Nanobody variants against ribosomal silencing factor RsfS

The starting design is a 125-residue nanobody (VHH) that sits with all three CDR loops against the helices and strands of the bacterial ribosomal silencing factor RsfS. Every structure and binding effect described here is computed, and none is measured.

Target sequence: MPQDVEKLVNLVEEAAEEKKANDITILDVGKVSVVADYFVIASGGSRTQVYAIADNIMEKMKEAGYDLLHREGYNEGVWVLLDYGDIVVHIFQPEERSFYNLERLWSHAPRAGNNSPDNNVDNEL

Starting binder sequence: QVQLQESGGGLVQAGGSLRLSCTTSGFSLDYTAISWFRQAPGEEREFVGEIAVDTGGTRYADSVKGRFTISRDNAKNTFYLQMNSLKTEDTAVYYCARRHIFRPSPYDPSNYDPWGQGTQVTVSS

Co-folded model of the target and the binder:
Amino acid sequence: MPQDVEKLVNLVEEAAEEKKANDITILDVGKVSVVADYFVIASGGSRTQVYAIADNIMEKMKEAGYDLLHREGYNEGVWVLLDYGDIVVHIFQPEERSFYNLERLWSHAPRAGNNSPDNNVDNEL
Amino acid sequence: QVQLQESGGGLVQAGGSLRLSCTTSGFSLDYTAISWFRQAPGEEREFVGEIAVDTGGTRYADSVKGRFTISRDNAKNTFYLQMNSLKTEDTAVYYCARRHIFRPSPYDPSNYDPWGQGTQVTVSS
Repeated sequence: MPQDVEKLVNLVEEAAEEKKANDITILDVGKVSVVADYFVIASGGSRTQVYAIADNIMEKMKEAGYDLLHREGYNEGVWVLLDYGDIVVHIFQPEERSFYNLERLWSHAPRAGNNSPDNNVDNEL
Repeated sequence: QVQLQESGGGLVQAGGSLRLSCTTSGFSLDYTAISWFRQAPGEEREFVGEIAVDTGGTRYADSVKGRFTISRDNAKNTFYLQMNSLKTEDTAVYYCARRHIFRPSPYDPSNYDPWGQGTQVTVSS
């Protein structure tokens, strides 16, 4: 992950964690998306929590000088998309997240410092 | 080049059944939802239902739930809308359309590209 993109991901993660988002996952989607290189996926257990997560991300990103390019699904509060260009944030209620299951379609993005990119290093039997 | 082609429309009596087909070509079905919409004269396009191609999950508008079923031909790029217990209010032009599963709002026609040309369904009393 490029360092400039990693800064955006870290900011989004921190803002989501402040609102108790669940199962924050970063996916490398550059090979399948012409619009974004990475997705940041998180869950909120209710519409109210999805709003709180989305609002805090938008606030922190605006304070850091990052423009929101596009927003979808905010009014429904079931699946909110926040498009920041190189990354796209997806905030789901759990049932909607399971229905599409985006995580099974891509590998997790390698990260410096928080998630080891080599978590799957193993001893072959 | 036609990327989506609906067929199977026609005249049917209330209480009857009809099966529509949507044949796809010229795009990958990976990361795709195939949806059915309908449009009565003077109305906006209305979501009918979708299939998330990668998971096989289906969902339906409340007005058709329990009466309509979406399925896929596993050997071909063809999707079906089975319509049972038809009512006169089901009269419309029916469209199939494709949405990338990266976009949340399944009810918003602007999230779909390409669209089929539509097939007329007329339910007489």

Numbering runs sequentially along each chain and follows no antibody scheme. In CDR1, binder Tyr31 rests on target Val32, Leu105 and Trp106. CDR2 gathers around target Phe99 and Tyr100, with a salt bridge from binder Arg59 to target Glu96. In CDR3, binder Arg99 hydrogen-bonds to target Tyr100, while binder Ile101, Phe102 and Pro104 cover a largely hydrophobic surface that includes target Phe39, Trp79 and Leu81.

Step 1. Under Tyr31→Leu + Gly57→Asn, the predicted affinity of this binder moves sharply upward. In CDR1, Leu31 keeps only target Trp106 from among the tyrosine's partners. In CDR2, where glycine only grazes target Phe99, Asn57 lies against that residue and hydrogen-bonds to the backbone of target Ser98 and Phe99. Binder Arg59 also gains a hydrogen bond to target Tyr100, and CDR3 trades some contacts for more packing on target Trp79. The backbone bonds are a plausible source of the gain, but the edits come together and neither can take the credit alone. Both are carried forward in the current lead.

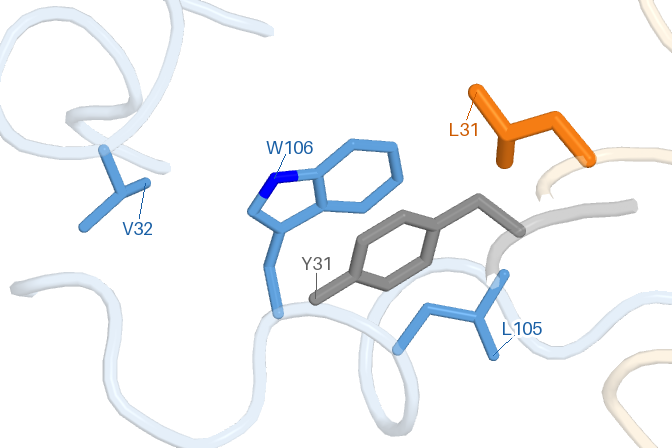
Tyr31→Leu beside target Val32, Leu105 and Trp106, with the old side chain in gray, the new one in orange and target residues in blue. Throughout, dashed lines are the polar contacts of just the one model drawn; the discussion ignores those that don't recur across predictions.

Step 2. Looking at Ala52→Gly today. Predicted call: greatly reduces binding. This CDR2 alanine sits against target Phe99 and Tyr100, whereas glycine hardly reaches Phe99. Removing the methyl group probably leaves a gap beside the rings and may loosen the loop. Ala52 stays.

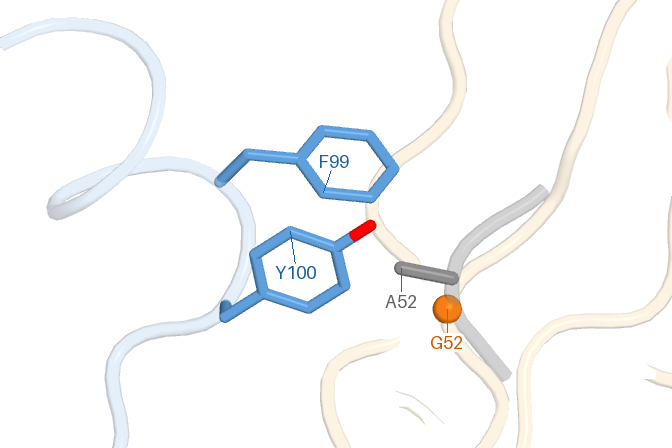
Ala52→Gly beside target Phe99 and Tyr100.

Step 3. Computed binding verdict, Phe102→Val in the binder: much worsened. In the current lead, this CDR3 ring contacts target Phe39, Trp79, Leu81, His90 and Leu102. Valine keeps target Phe39 and His90 and adds Val35, but loses the rest. It seems too short to span this hydrophobic patch, so Phe102 is kept.

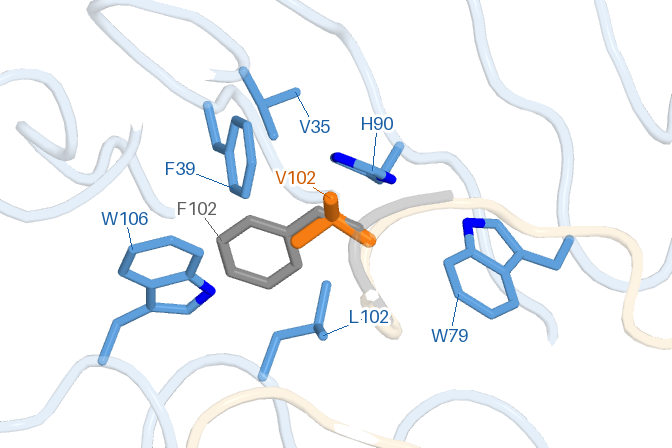
Phe102→Val near target Phe39, Trp79, His90 and Leu102, with the old binder laid onto the new pose.

Step 4. The Ser105→Asn variant looks, in the model, like a better binder than the current lead. Serine at this CDR3 position already hydrogen-bonds to target Glu76. Asparagine preserves that bond and also rests against the glutamate, suggesting that the longer amide adds contact without sacrificing the polar pairing. Asn105 joins the current lead.

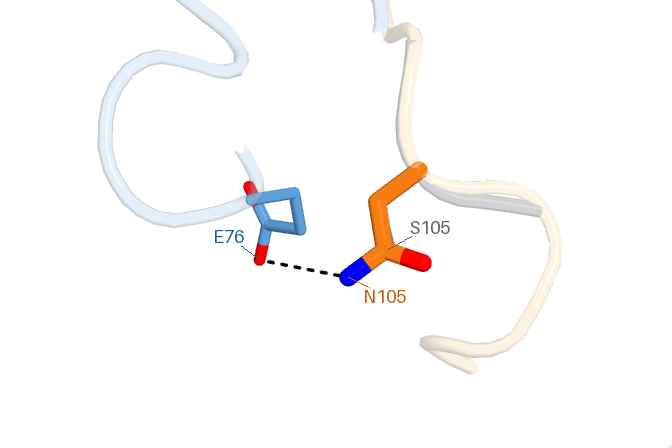
Ser105→Asn beside target Glu76.

Step 5. Ile101→Tyr is likely a setback for predicted binding. The CDR3 isoleucine touches target Trp79 and Tyr100, and tyrosine keeps both while reaching target Leu102. Although some packing is gained elsewhere, binder Phe102 loses target Trp79 and Leu81, and binder Arg59 loses its bond to target Tyr100. The bulkier ring may make its extra contact at its neighbours' expense. Ile101 stays.

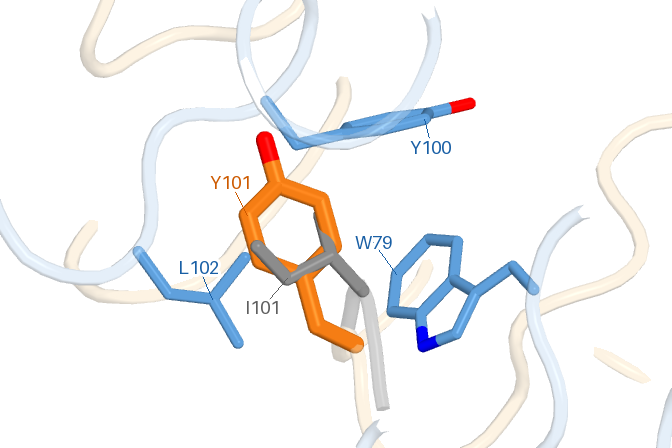
Ile101→Tyr near target Trp79, Tyr100 and Leu102, with the old binder overlaid on the new pose.

Step 6. The Phe102→Arg variant's modelled binding to the target falls far below that of the current lead. Arginine gives up the ring's contacts, instead touching target Val35 and forming a salt bridge with target Asp83. The binder shifts, and its Asn105 parts from target Glu76. A new charge pair apparently cannot make up for leaving the hydrophobic patch, and the edit is dropped.

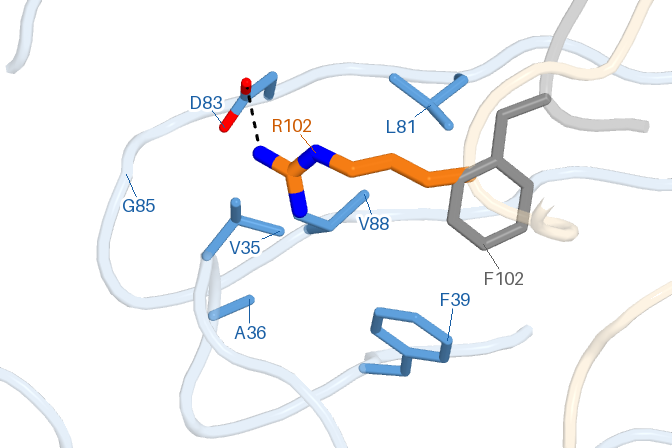
Phe102→Arg near target Val35, Phe39, Leu81 and Asp83.

Step 7. Under Ile101→Phe, the computed affinity moves downward. Like tyrosine, phenylalanine adds target Leu102 to the isoleucine's partners. The pose changes, binder Phe102 comes off target Trp79, and binder Arg59 again loses target Tyr100. Since both aromatics fare worse, ring bulk is a likelier cause than the tyrosine hydroxyl. The current lead stands.

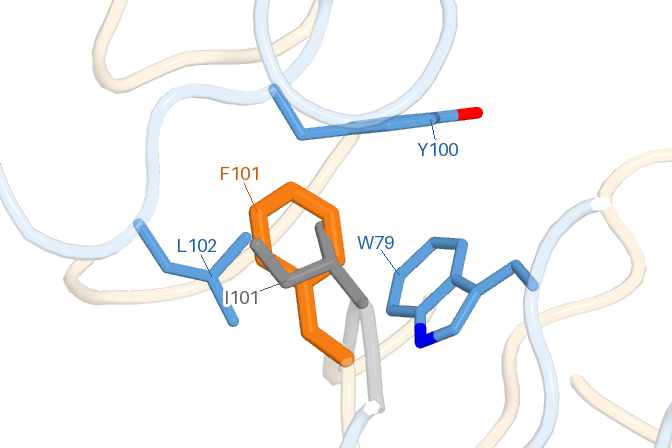
Ile101→Phe near target Trp79, Tyr100 and Leu102, with the old binder superimposed on the new pose.

Step 8. Looking at Pro104→Val today. Predicted call: enhances binding. The CDR3 proline lies on target Glu72 and Trp79, and valine holds both while extending to target Leu81. A compact, branched hydrophobic side chain appears to fit these strands more fully, though releasing the proline's backbone constraint could also matter. Val104 is carried forward.

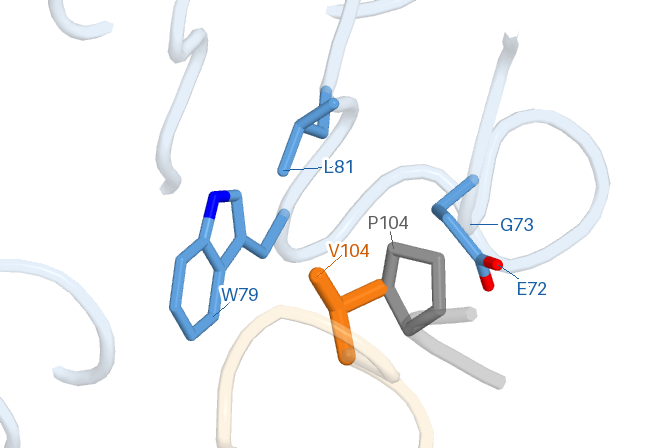
Pro104→Val beside target Glu72, Gly73, Trp79 and Leu81.

Step 9. Predicted binding verdict, Asn57→Ser + Arg99→Lys in the binder: greatly worsened. Ser57 still touches target Phe99 but lacks the asparagine's backbone hydrogen bonds. In CDR3, Lys99 retains the arginine's bond to target Tyr100 and also packs against it. The binder settles differently, with its Ile101 leaving target Trp79. Serine may be too short to reach the backbone, but its effect cannot be separated from the lysine's. Neither edit is kept.

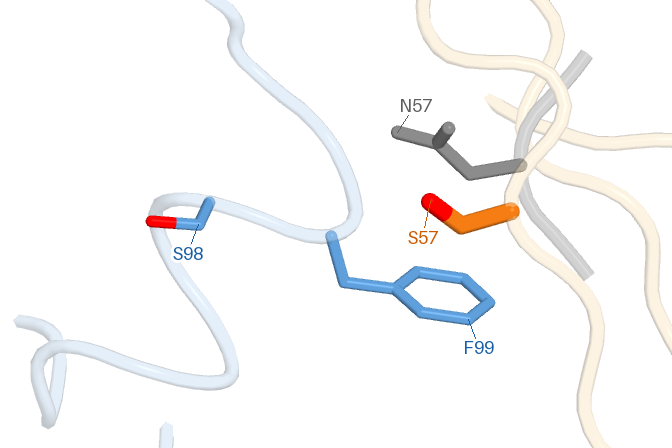
Asn57→Ser beside target Ser98 and Phe99.

Step 10. The Phe102→Leu variant looks, by prediction, like a worse binder than the current lead. The new leucine holds target Trp79 and Leu81 but misses target Phe39, His90 and Leu102. The penalty is milder than with valine or arginine, which fits a site that rewards hydrophobic bulk and is best covered by a broad ring. Phe102 remains.

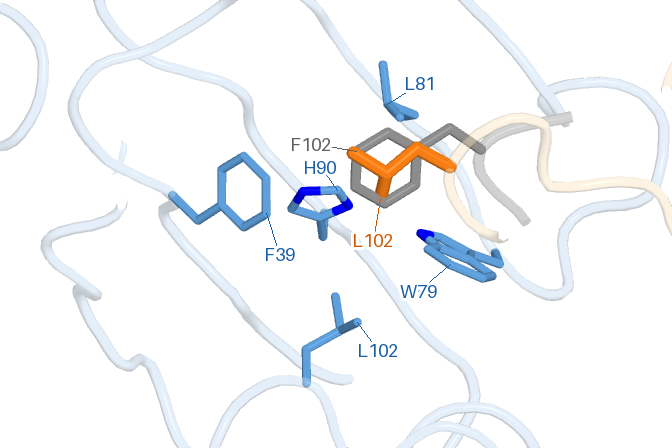
Phe102→Leu among target Phe39, Trp79, Leu81, His90 and Leu102.

Step 11. Arg59→Ile is likely a setback, as computed. Isoleucine preserves this CDR2 position's packing against target Phe99, but cannot form the salt bridge to target Glu96 or the hydrogen bond to target Tyr100. The arginine's charged tip therefore seems to contribute beyond simple packing, and Arg59 is retained.

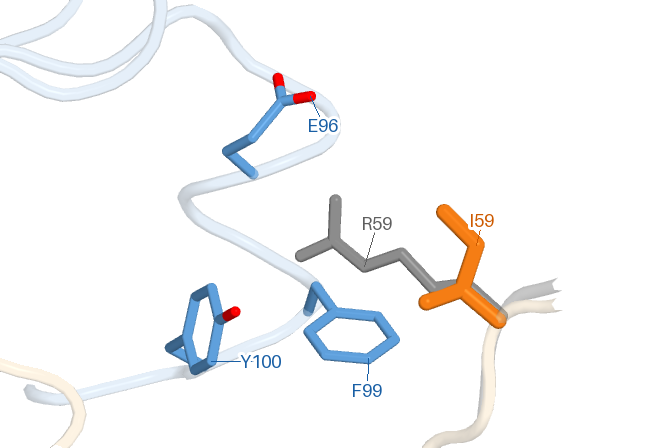
Arg59→Ile beside target Glu96, Phe99 and Tyr100.

Step 12. The Val104→Trp variant underperforms the current lead in predicted binding by a wide margin. Tryptophan stays on target Trp79 but exchanges target Glu72 and Leu81 for Glu76, Val78 and Glu96, hydrogen-bonding to the last. Binder Asn57 also loses its bond to target Ser98. The indole is probably too large for the spot that proline and valine occupy, and its new contacts do not appear to compensate. Val104 stays.

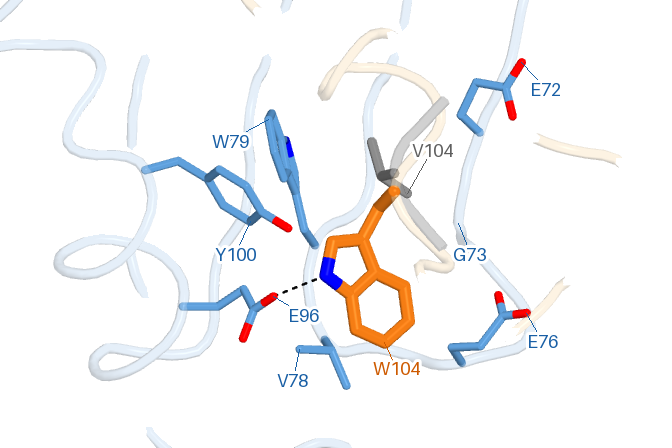
Val104→Trp near target Glu72, Glu76, Val78, Trp79 and Glu96.

Step 13. Under Leu29→Val + Ile101→Val, the expected affinity moves steeply downward. In CDR1, Leu29 has no lasting contact with the target, while Val29 meets target Val32. Binder Val101 lies on target Phe39 and Leu102 instead of Trp79 and Tyr100. The pose moves, and binder Phe102 loses target Phe39. That rearrangement may be the cost, although either edit could drive it. Both are set aside.

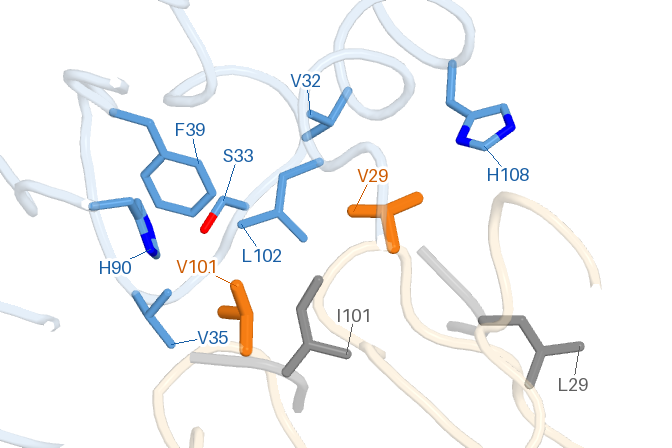
Leu29→Val + Ile101→Val near target Val32, Ser33, Phe39 and Leu102, with the old binder laid onto the new pose.

Step 14. Looking at Arg99→Tyr today. Predicted call: strongly reduces binding. Tyrosine replaces the arginine's hydrogen bond to target Tyr100 with packing against target Trp79 and Tyr100. The binder repositions, and its Phe102 loses target Trp79 and Leu102. The missing bond and crowding within CDR3 may both contribute. Arg99 is kept.

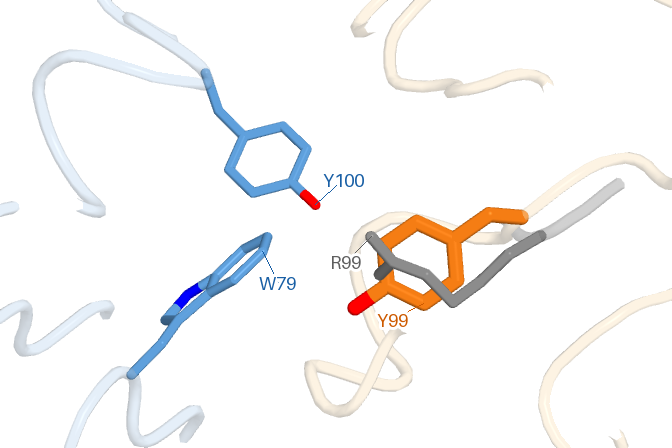
Arg99→Tyr beside target Trp79 and Tyr100.

Step 15. Modelled binding verdict, Asn57→Val in the binder: much worsened. Valine still rests on target Phe99, but the hydrogen bonds to the backbone of target Ser98 and Phe99 disappear. Little else changes, so this is good evidence that the amide's bonds matter, consistent with the serine variant in step 9. Asn57 stays.

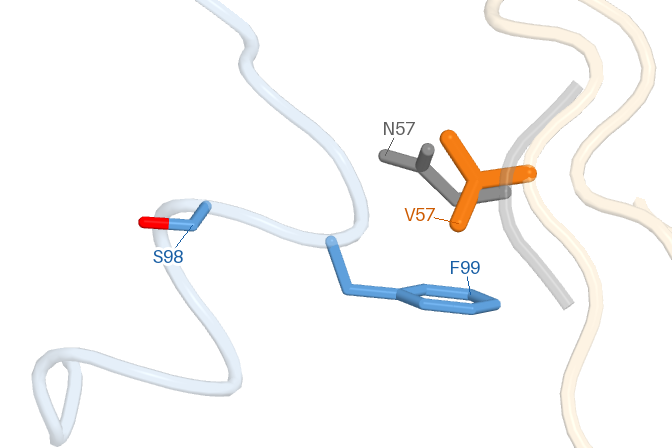
Asn57→Val beside target Ser98 and Phe99.

Step 16. The Ala52→His variant looks like a worse binder than the current lead in the computation. Histidine touches target Phe99 and Tyr100 just as alanine does, but binder Thr55 comes off target Tyr100 and binder Asn57 loses its bond to target Ser98. Taken with the glycine result, this suggests a snug site that suits a methyl group. The edit is not carried forward.

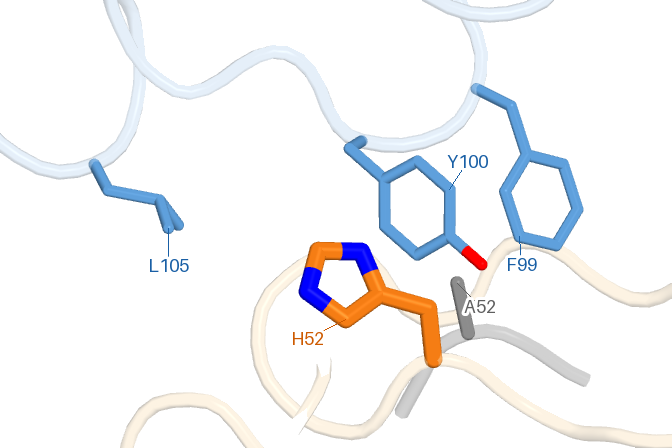
Ala52→His beside target Phe99, Tyr100 and Leu105.

The best design overall is the lead from step 8, carrying Tyr31→Leu + Gly57→Asn + Pro104→Val + Ser105→Asn. It is predicted to bind far better than the start, and its interface is modelled with confidence.

Final binder sequence: QVQLQESGGGLVQAGGSLRLSCTTSGFSLDLTAISWFRQAPGEEREFVGEIAVDTGNTRYADSVKGRFTISRDNAKNTFYLQMNSLKTEDTAVYYCARRHIFRVNPYDPSNYDPWGQGTQVTVSS

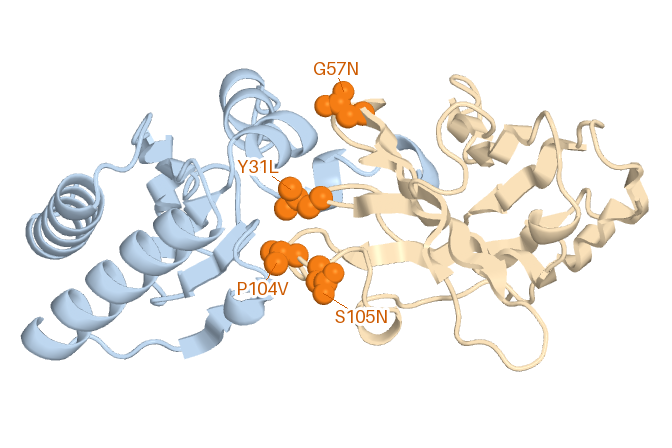
The whole final complex, with the target in pale blue, the binder in pale orange and side chains that differ from the start as orange spheres.

Along the target's helical stretch from Glu96 to Tyr100, the predictions favor close packing surrounded by polar bonds. On the binder, that means a small alanine at 52, an asparagine at 57 to bond with the target backbone, an arginine at 59 to pair with target Glu96, and an arginine at 99 to bond with target Tyr100. Binder Glu50 and Thr55 also bond to this stretch but are never varied, and binder Leu31, on target Trp106, is never tested alone.

On the surface around target Phe39, Trp79 and Leu81, the predictions favor hydrophobic binder residues of matched size: isoleucine at 101, a phenylalanine ring at 102 and a compact valine at 104. At its acidic rim, they favor binder Asn105 against target Glu76, while the unvaried binder Arg103 pairs with target Glu72. They disfavor bulky rings at binder positions 52, 99, 101 and 104, glycine at 52, a smaller or charged residue at 102, and nonpolar replacements at 57 or 59. An added contact tends to help when the existing ones survive it.